# Mutating a minibinder against holo-[acyl-carrier-protein] synthase

The target was holo-[acyl-carrier-protein] synthase from Fibrobacterota.

Target sequence: MIKGIGTDVVEIQRIEKMISNYGDLFLKKVFTEQEMAFCNRMAFPAPHFAGRWAAKEAFYKALPVSCQQHSFWKSIEIIPGEDGRKPVVRIIDEKLKEVLKGESVSSVHVSISHERSICTAVVIIE

Starting minibinder: MKEEIKKALEELEKKLSTGKYKTTDGSLRPISPETAKNVLELITLAGEGNVEKFKKKYNEVSDEDKEAFFIVLAVDVPEVLSEAVAKVIKKIQ

A model of the two together, with the target as the first chain:
């Protein structure tokens, strides 16, 4: 049974501006080292950072309300799956894991797409 | 400091005093009074061009406060203020 659905849309230029203005000070507060390593290997890192930003926002919105206070940007990371293509959500924060288990959450799904100027993400929590 | 920056700081203070800040699609997230105060002080010091006080305060606040500072800059401040803050940040990198 679906426990929540969240979506978010972000302009890639907004993330580009944050990177240009604030550099690693910004990136290290929002993204994990694994996420930064993956995105920085891409020919154009900003769309990949924007997609993960959208995914993290969508995740927050998909959470049961009781879990939202335990979620911050680095509570999760969005990494490549075993096939190297489909993104997966990895829950990092131990308190968030506990409250998700308390809500009988069994799985988290994410899909990320982008068109030239925007990224979208959808998260489904079951 | 420019009148536009002063107005932007006053509006930010009003927004953060509600205990919430806006996300990228306009939804609202809660912010604790302590984090809101620290974020406002950081943005005010940088908006005033006070590089040394900004650096000292930034090193004193928690990682959660630093996260909130960048999220607010990304989603809830006008460009004139974000550009003023960026000038200070570039001087400390």

All structures and effects on binding described here were computed with a model, and none were measured.

## The binder's strands

The first trial changed Thr23 to Arg in the binder's first strand, and predicted affinity increased. Threonine had simply rested against the target's Glu57, whereas arginine formed a salt bridge with it. Pairing a positive charge with that acid probably explained the gain. This design became the template, the best so far and the basis for the next mutation.

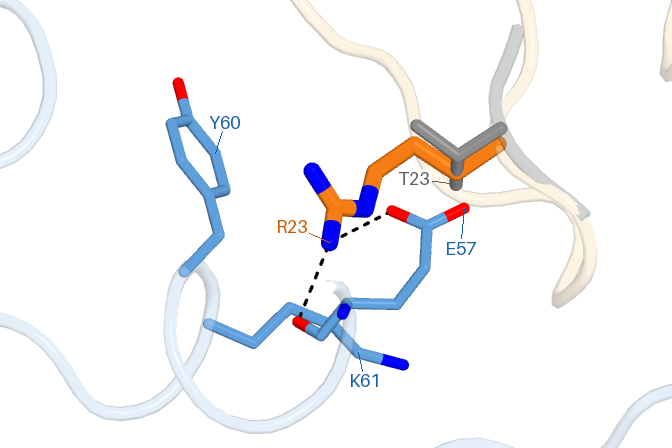
Thr23 to Arg near the target's Glu57, Tyr60 and Lys61, with the old side chain in gray, the new one in orange and target residues in blue. These views use one predicted model apiece and draw its polar contacts as dashes; some don't hold up in repeat predictions, and the text doesn't count them.

Arg29 to Gln, in the second strand, was inferior by the score and was dropped. Both side chains lay against the target's Tyr60, so that contact did not explain the difference. Arg29 had paired with the target's Glu57 in the starting model, which suggested that its charge mattered.

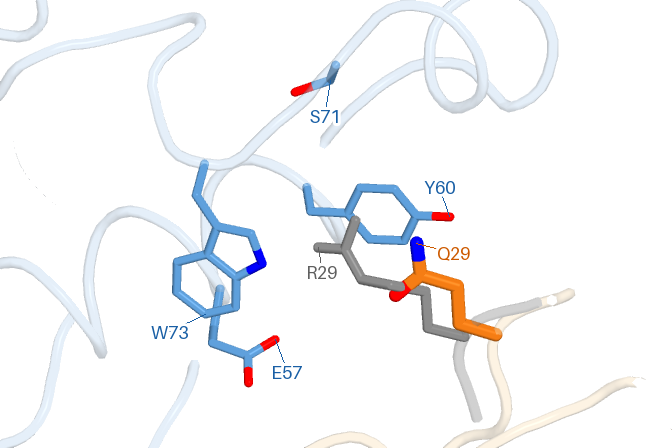
Arg29 to Gln, with the target's Glu57, Tyr60, Ser71 and Trp73.

## The fifth helix and the tail

Glu79 to Asp, in the fifth helix, was predicted to be harmless but no improvement, so the template stayed. The glutamate had no steady partner in the template, while the shorter aspartate made a salt bridge with the target's Lys17. Other contacts came and went, including a lost hydrogen bond from the binder's Gln93, and these shifts may have cancelled the benefit.

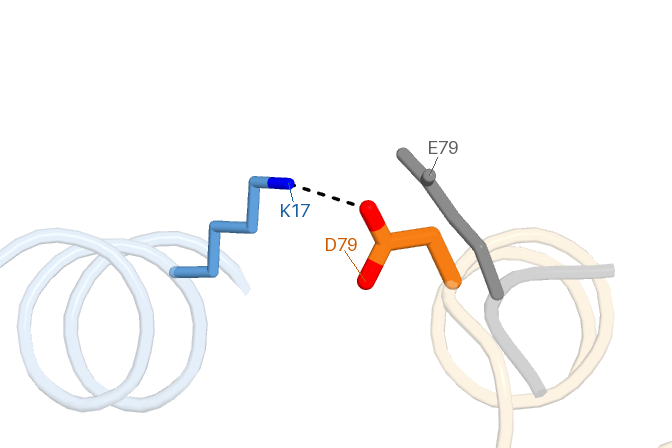
Glu79 to Asp beside the target's Lys17.

Computed binding went down with Gln93 to Ile, at the binder's C-terminus. Glutamine had hydrogen-bonded to the backbone of the target's Tyr22 and leaned on Leu25. Isoleucine held neither contact, and the binder's Val85 also lost touch with Tyr22. Gln93 was retained.

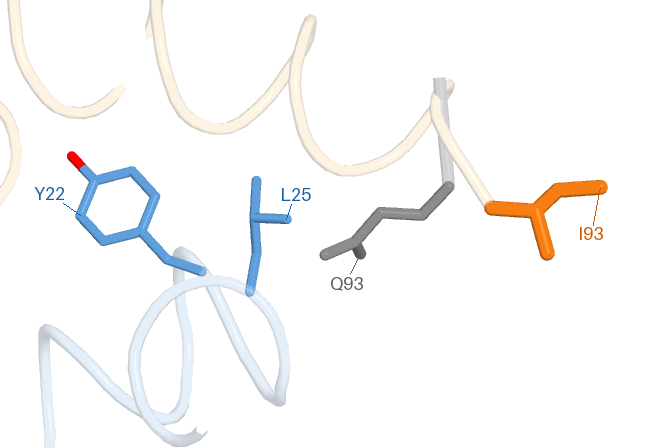
Gln93 to Ile, with the target's Tyr22 and Leu25.

With Gln93 to Leu, predicted affinity decreased sharply, and glutamine again stayed. Leucine preserved the contact with the target's Leu25, but the hydrogen bond and the binder's Val85 contact with Tyr22 both disappeared. Together, the two substitutions suggested that this position needed a polar group able to bond to the target's backbone. The contacts did not show why leucine fared worse than isoleucine.

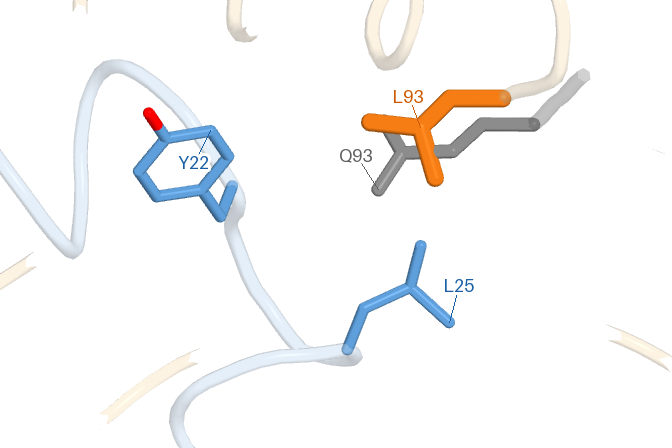
Gln93 to Leu, with the target's Tyr22 and Leu25.

## The second strand

Arg29 to Glu had a strongly negative predicted effect and was rejected. Where arginine had rested on the target's Tyr60, glutamate only grazed it. The mutation also brought a negative charge into the neighbourhood of the target's Glu57. Removing the positive charge had been costly and reversing it was costlier, consistent with an electrostatic preference here.

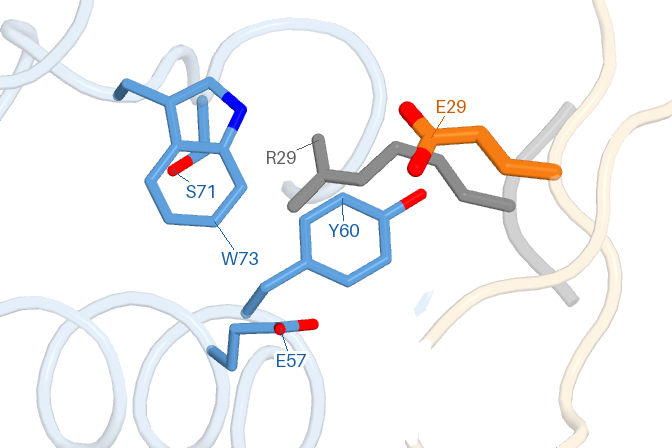
Arg29 to Glu, with the target's Glu57, Tyr60, Ser71 and Trp73.

## Facing the target's Asn21 and Tyr22

Ala86 to Asp, in the fifth helix, was predicted to be very harmful and was discarded. Alanine had fitted against the target's Asn21 and Tyr22. With aspartate, the model could not place the binder reliably, so there were no new contacts to interpret. A larger, charged side chain may have been hard to accommodate in that spot.

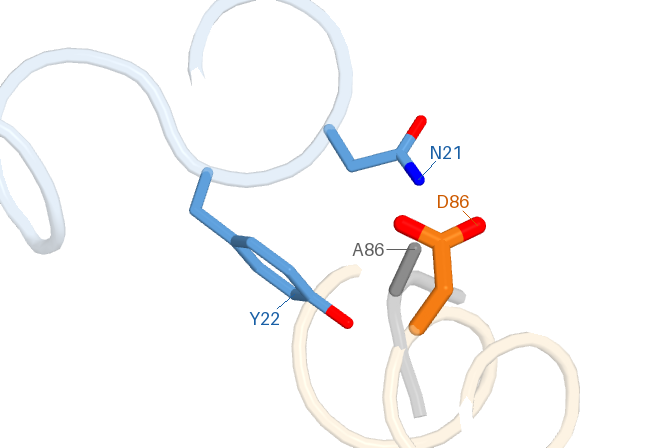
Ala86 to Asp, with the target's Asn21 and Tyr22.

One helical turn earlier, Ser82 to Ala proved superior by the score and entered the template. Serine and alanine each only brushed the target's Asn21 and Tyr22, so the contacts offered no explanation. Alanine generally favors helices more than serine does, and it may have steadied this part of the binder.

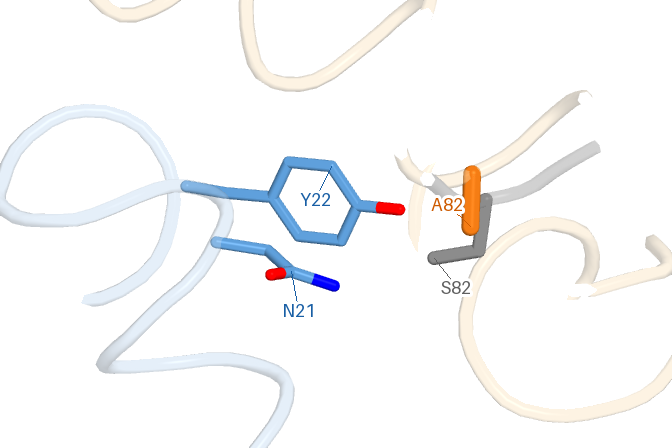
Ser82 to Ala, with the target's Asn21 and Tyr22.

## The fourth helix and the loops

The next trial combined Glu67 to Arg with Ala74 to Val, both in the fourth helix, and computed binding went down. Arg67 still touched the target's Lys29, Phe72 and Trp73, but lacked glutamate's hydrogen bond to the Trp73 backbone. Val74 contacted the target's Arg14, Met18 and Trp53, yet lost the bond that alanine's backbone had made to Arg14. Either loss could have mattered, and neither mutation was tested alone or kept.

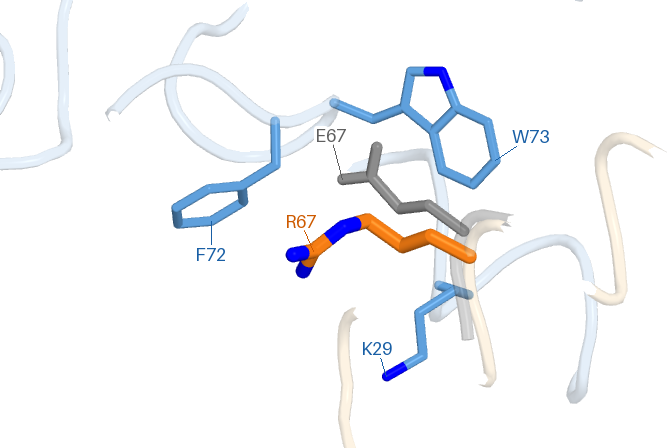
Glu67 to Arg, with the target's Lys29, Phe72 and Trp73.

Ile71 to Arg, in the same helix, came together with Asp76 to Asn in the following loop, and the predicted effect was positive. Isoleucine had sat against the target's Trp53 and Trp73. Arginine kept the Trp73 contact and formed a salt bridge with Glu57, while the binder's Arg23 and Arg29 gave up theirs. Arg23 now lay against the target's Lys61, and the binder's Thr24 gained a hydrogen bond to Asp8 and a contact with Val10.

Position 76 had no steady partner before or after. That made Arg71 the more obvious explanation, but removing a negative charge could also have contributed, and the trial could not separate them. Both mutations joined the template.

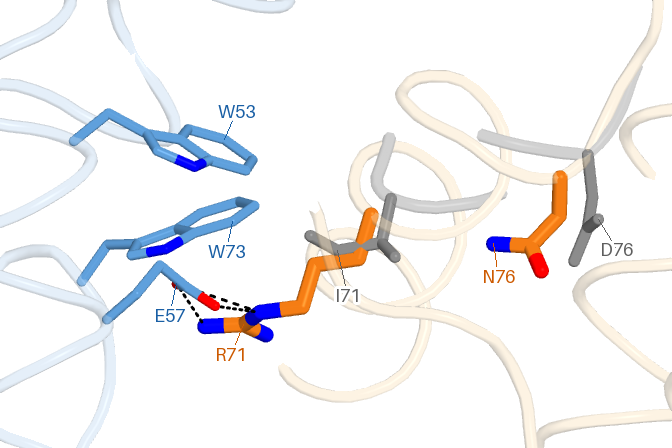
Ile71 to Arg and Asp76 to Asn, with the target's Trp53, Glu57 and Trp73.

Predicted affinity decreased with Asp25 to Glu, in the loop after the first strand, so aspartate stayed. It had formed a salt bridge with the target's Lys61 despite lying close to the like-charged Asp8. Glutamate found no steady partner, and the contacts just gained by the binder's Arg23 and Thr24 were lost. Since the charge was unchanged, the extra length seemed to have disturbed the loop's fit.

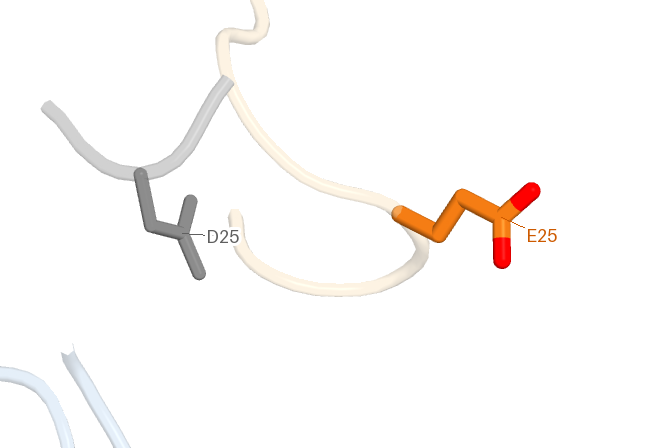
Asp25 to Glu, with the old binder laid onto the new pose and no target residue close enough to be drawn.

## Along the target's helices

Lys90 to Gly, late in the fifth helix, left computed binding about the same and was not adopted. Lysine had touched the target's Asn21, and glycine made no lasting contact. That interaction apparently contributed little.

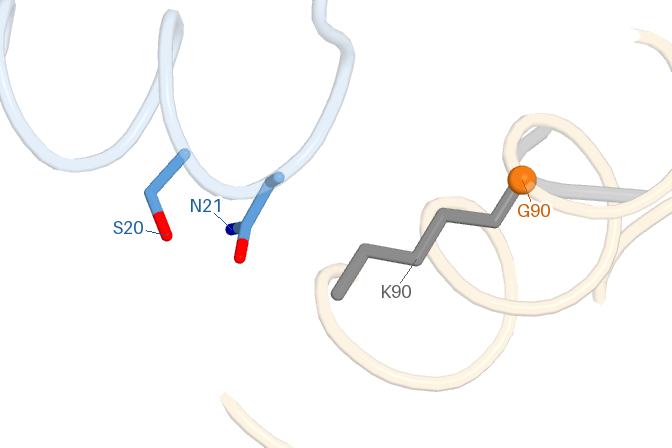
Lys90 to Gly, with the target's Ser20 and Asn21.

In the fourth helix, Phe70 to Tyr had a neutral predicted effect, leaving the template as it was. Phenylalanine had nestled among the target's Met18, Tyr22, Leu25, Phe26, Lys29 and Trp73. Tyrosine kept all of these except Leu25, which the binder's Gln93 picked up. This largely hydrophobic patch seemed to tolerate a hydroxyl without rewarding it.

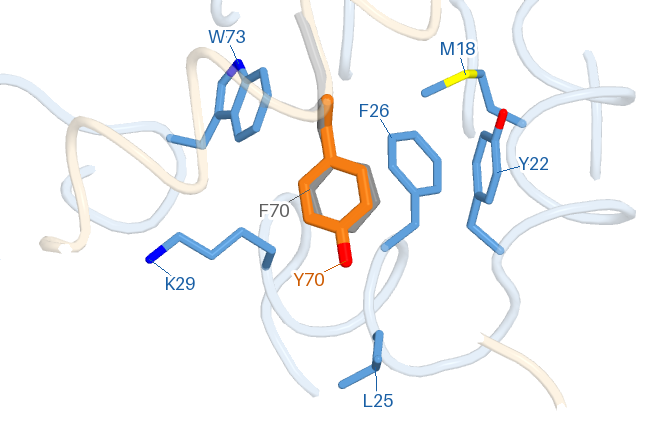
Phe70 to Tyr among the target's Met18, Tyr22, Leu25, Phe26, Lys29 and Trp73.

Phe70 to Met, paired with Val85 to His in the fifth helix, was inferior by the score and was set aside. Methionine no longer reached the target's Met18 or Tyr22. Histidine kept valine's contact with Tyr22 and added a hydrogen bond, but the binder's Ala82 and Ala86 lost their hold on that tyrosine, and Ile89 lost Leu25. The bulkier histidine may have displaced the helix, though methionine could equally have been responsible for the decline.

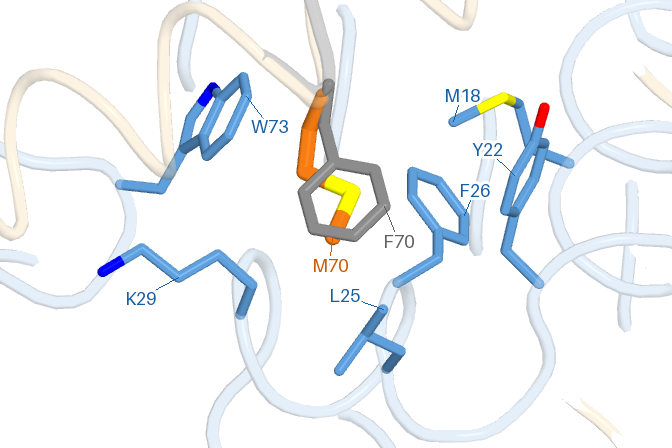
Phe70 to Met among the target's Met18, Tyr22, Leu25, Phe26, Lys29 and Trp73.

Predicted affinity barely moved with Lys66 to Glu, in the fourth helix, and lysine was retained. It had lain alongside the target's Lys29, and glutamate added a salt bridge to that contact. Such pairs can be worth little when water competes for the charges, which may have been the case here.

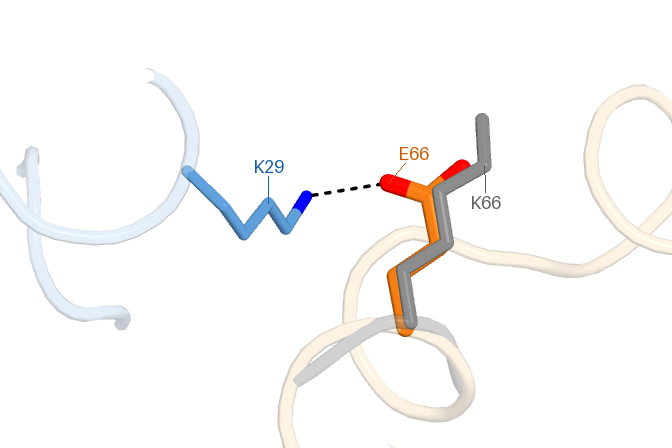
Lys66 to Glu beside the target's Lys29.

Phe70 to Leu was level with the template by the score and did not replace it. Leucine lost the target's Tyr22 but kept phenylalanine's other neighbours, including Met18 and Leu25. An aromatic ring therefore seemed unnecessary, provided a sizeable hydrophobic group filled the site.

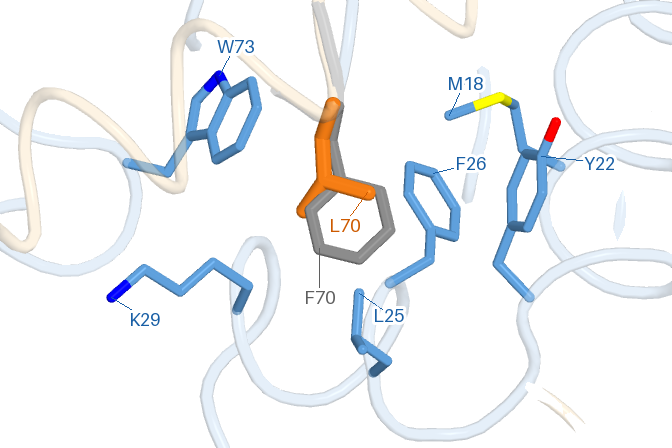
Phe70 to Leu among the target's Met18, Tyr22, Leu25, Phe26, Lys29 and Trp73.

Lys66 to Arg was predicted to be harmless, with no gain to carry forward. Arginine touched the target's Lys29 as lysine had, with the like charges now close together. As glutamate had made little difference either, this position appeared indifferent to the sign of its charge.

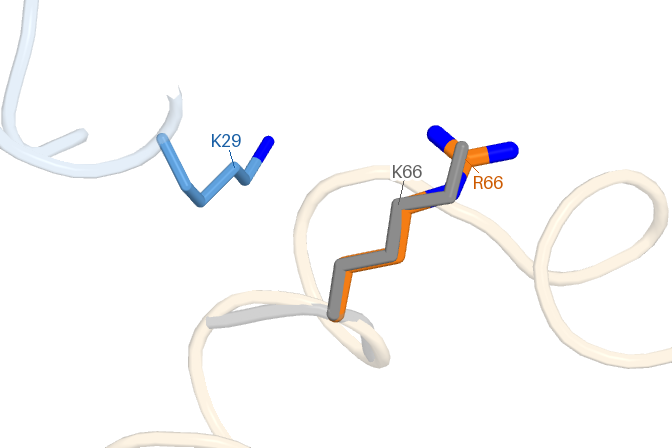
Lys66 to Arg beside the target's Lys29.

## The whole interface

The best design carried Thr23 to Arg, Ile71 to Arg, Asp76 to Asn and Ser82 to Ala. Its predicted binding was far better than that of the starting design, and its interface was modelled with confidence.

Final sequence: MKEEIKKALEELEKKLSTGKYKRTDGSLRPISPETAKNVLELITLAGEGNVEKFKKKYNEVSDEDKEAFFRVLAVNVPEVLAEAVAKVIKKIQ

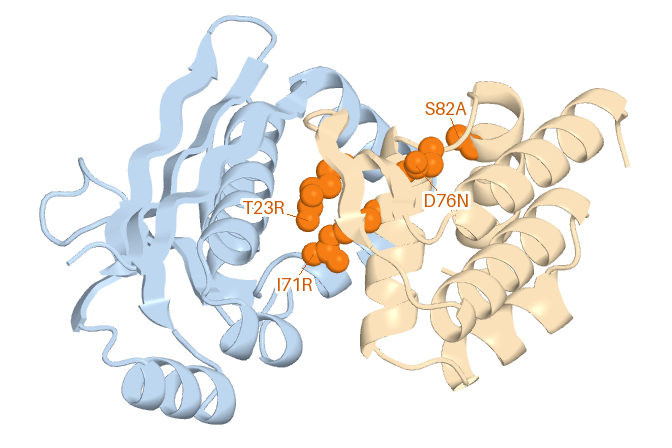
The final complex, with the target in pale blue, the binder in pale orange and side chains that differ from the start as orange spheres.

The predictions favored positive charge around the target's Glu57, with arginines at binder positions 23, 29 and 71. Arg71 held the final salt bridge, although it was only tested together with Asn76. Nearby, they preferred the short Asp25 opposite the target's Lys61, with the binder's Thr24 bonded to Asp8.

At the hydrophobic patch around the target's Met18, Leu25 and Phe26, binder position 70 did equally well with Phe, Tyr or Leu. Facing the target's Asn21 and Tyr22, the models favored small alanines at 82 and 86, and a glutamine at 93 to bond to the backbone. The binder's Glu67, Ala74 and Val85 also looked worth keeping, on the weaker evidence of paired mutations.

The predictions argued most strongly against an acid at binder position 29 or 86 and a hydrophobic residue at 93, and also against lengthening Asp25. Positions 66, 79 and 90 tolerated the changes tried, and new salt bridges from 66 or 79 to the target's lysines brought no computed gain.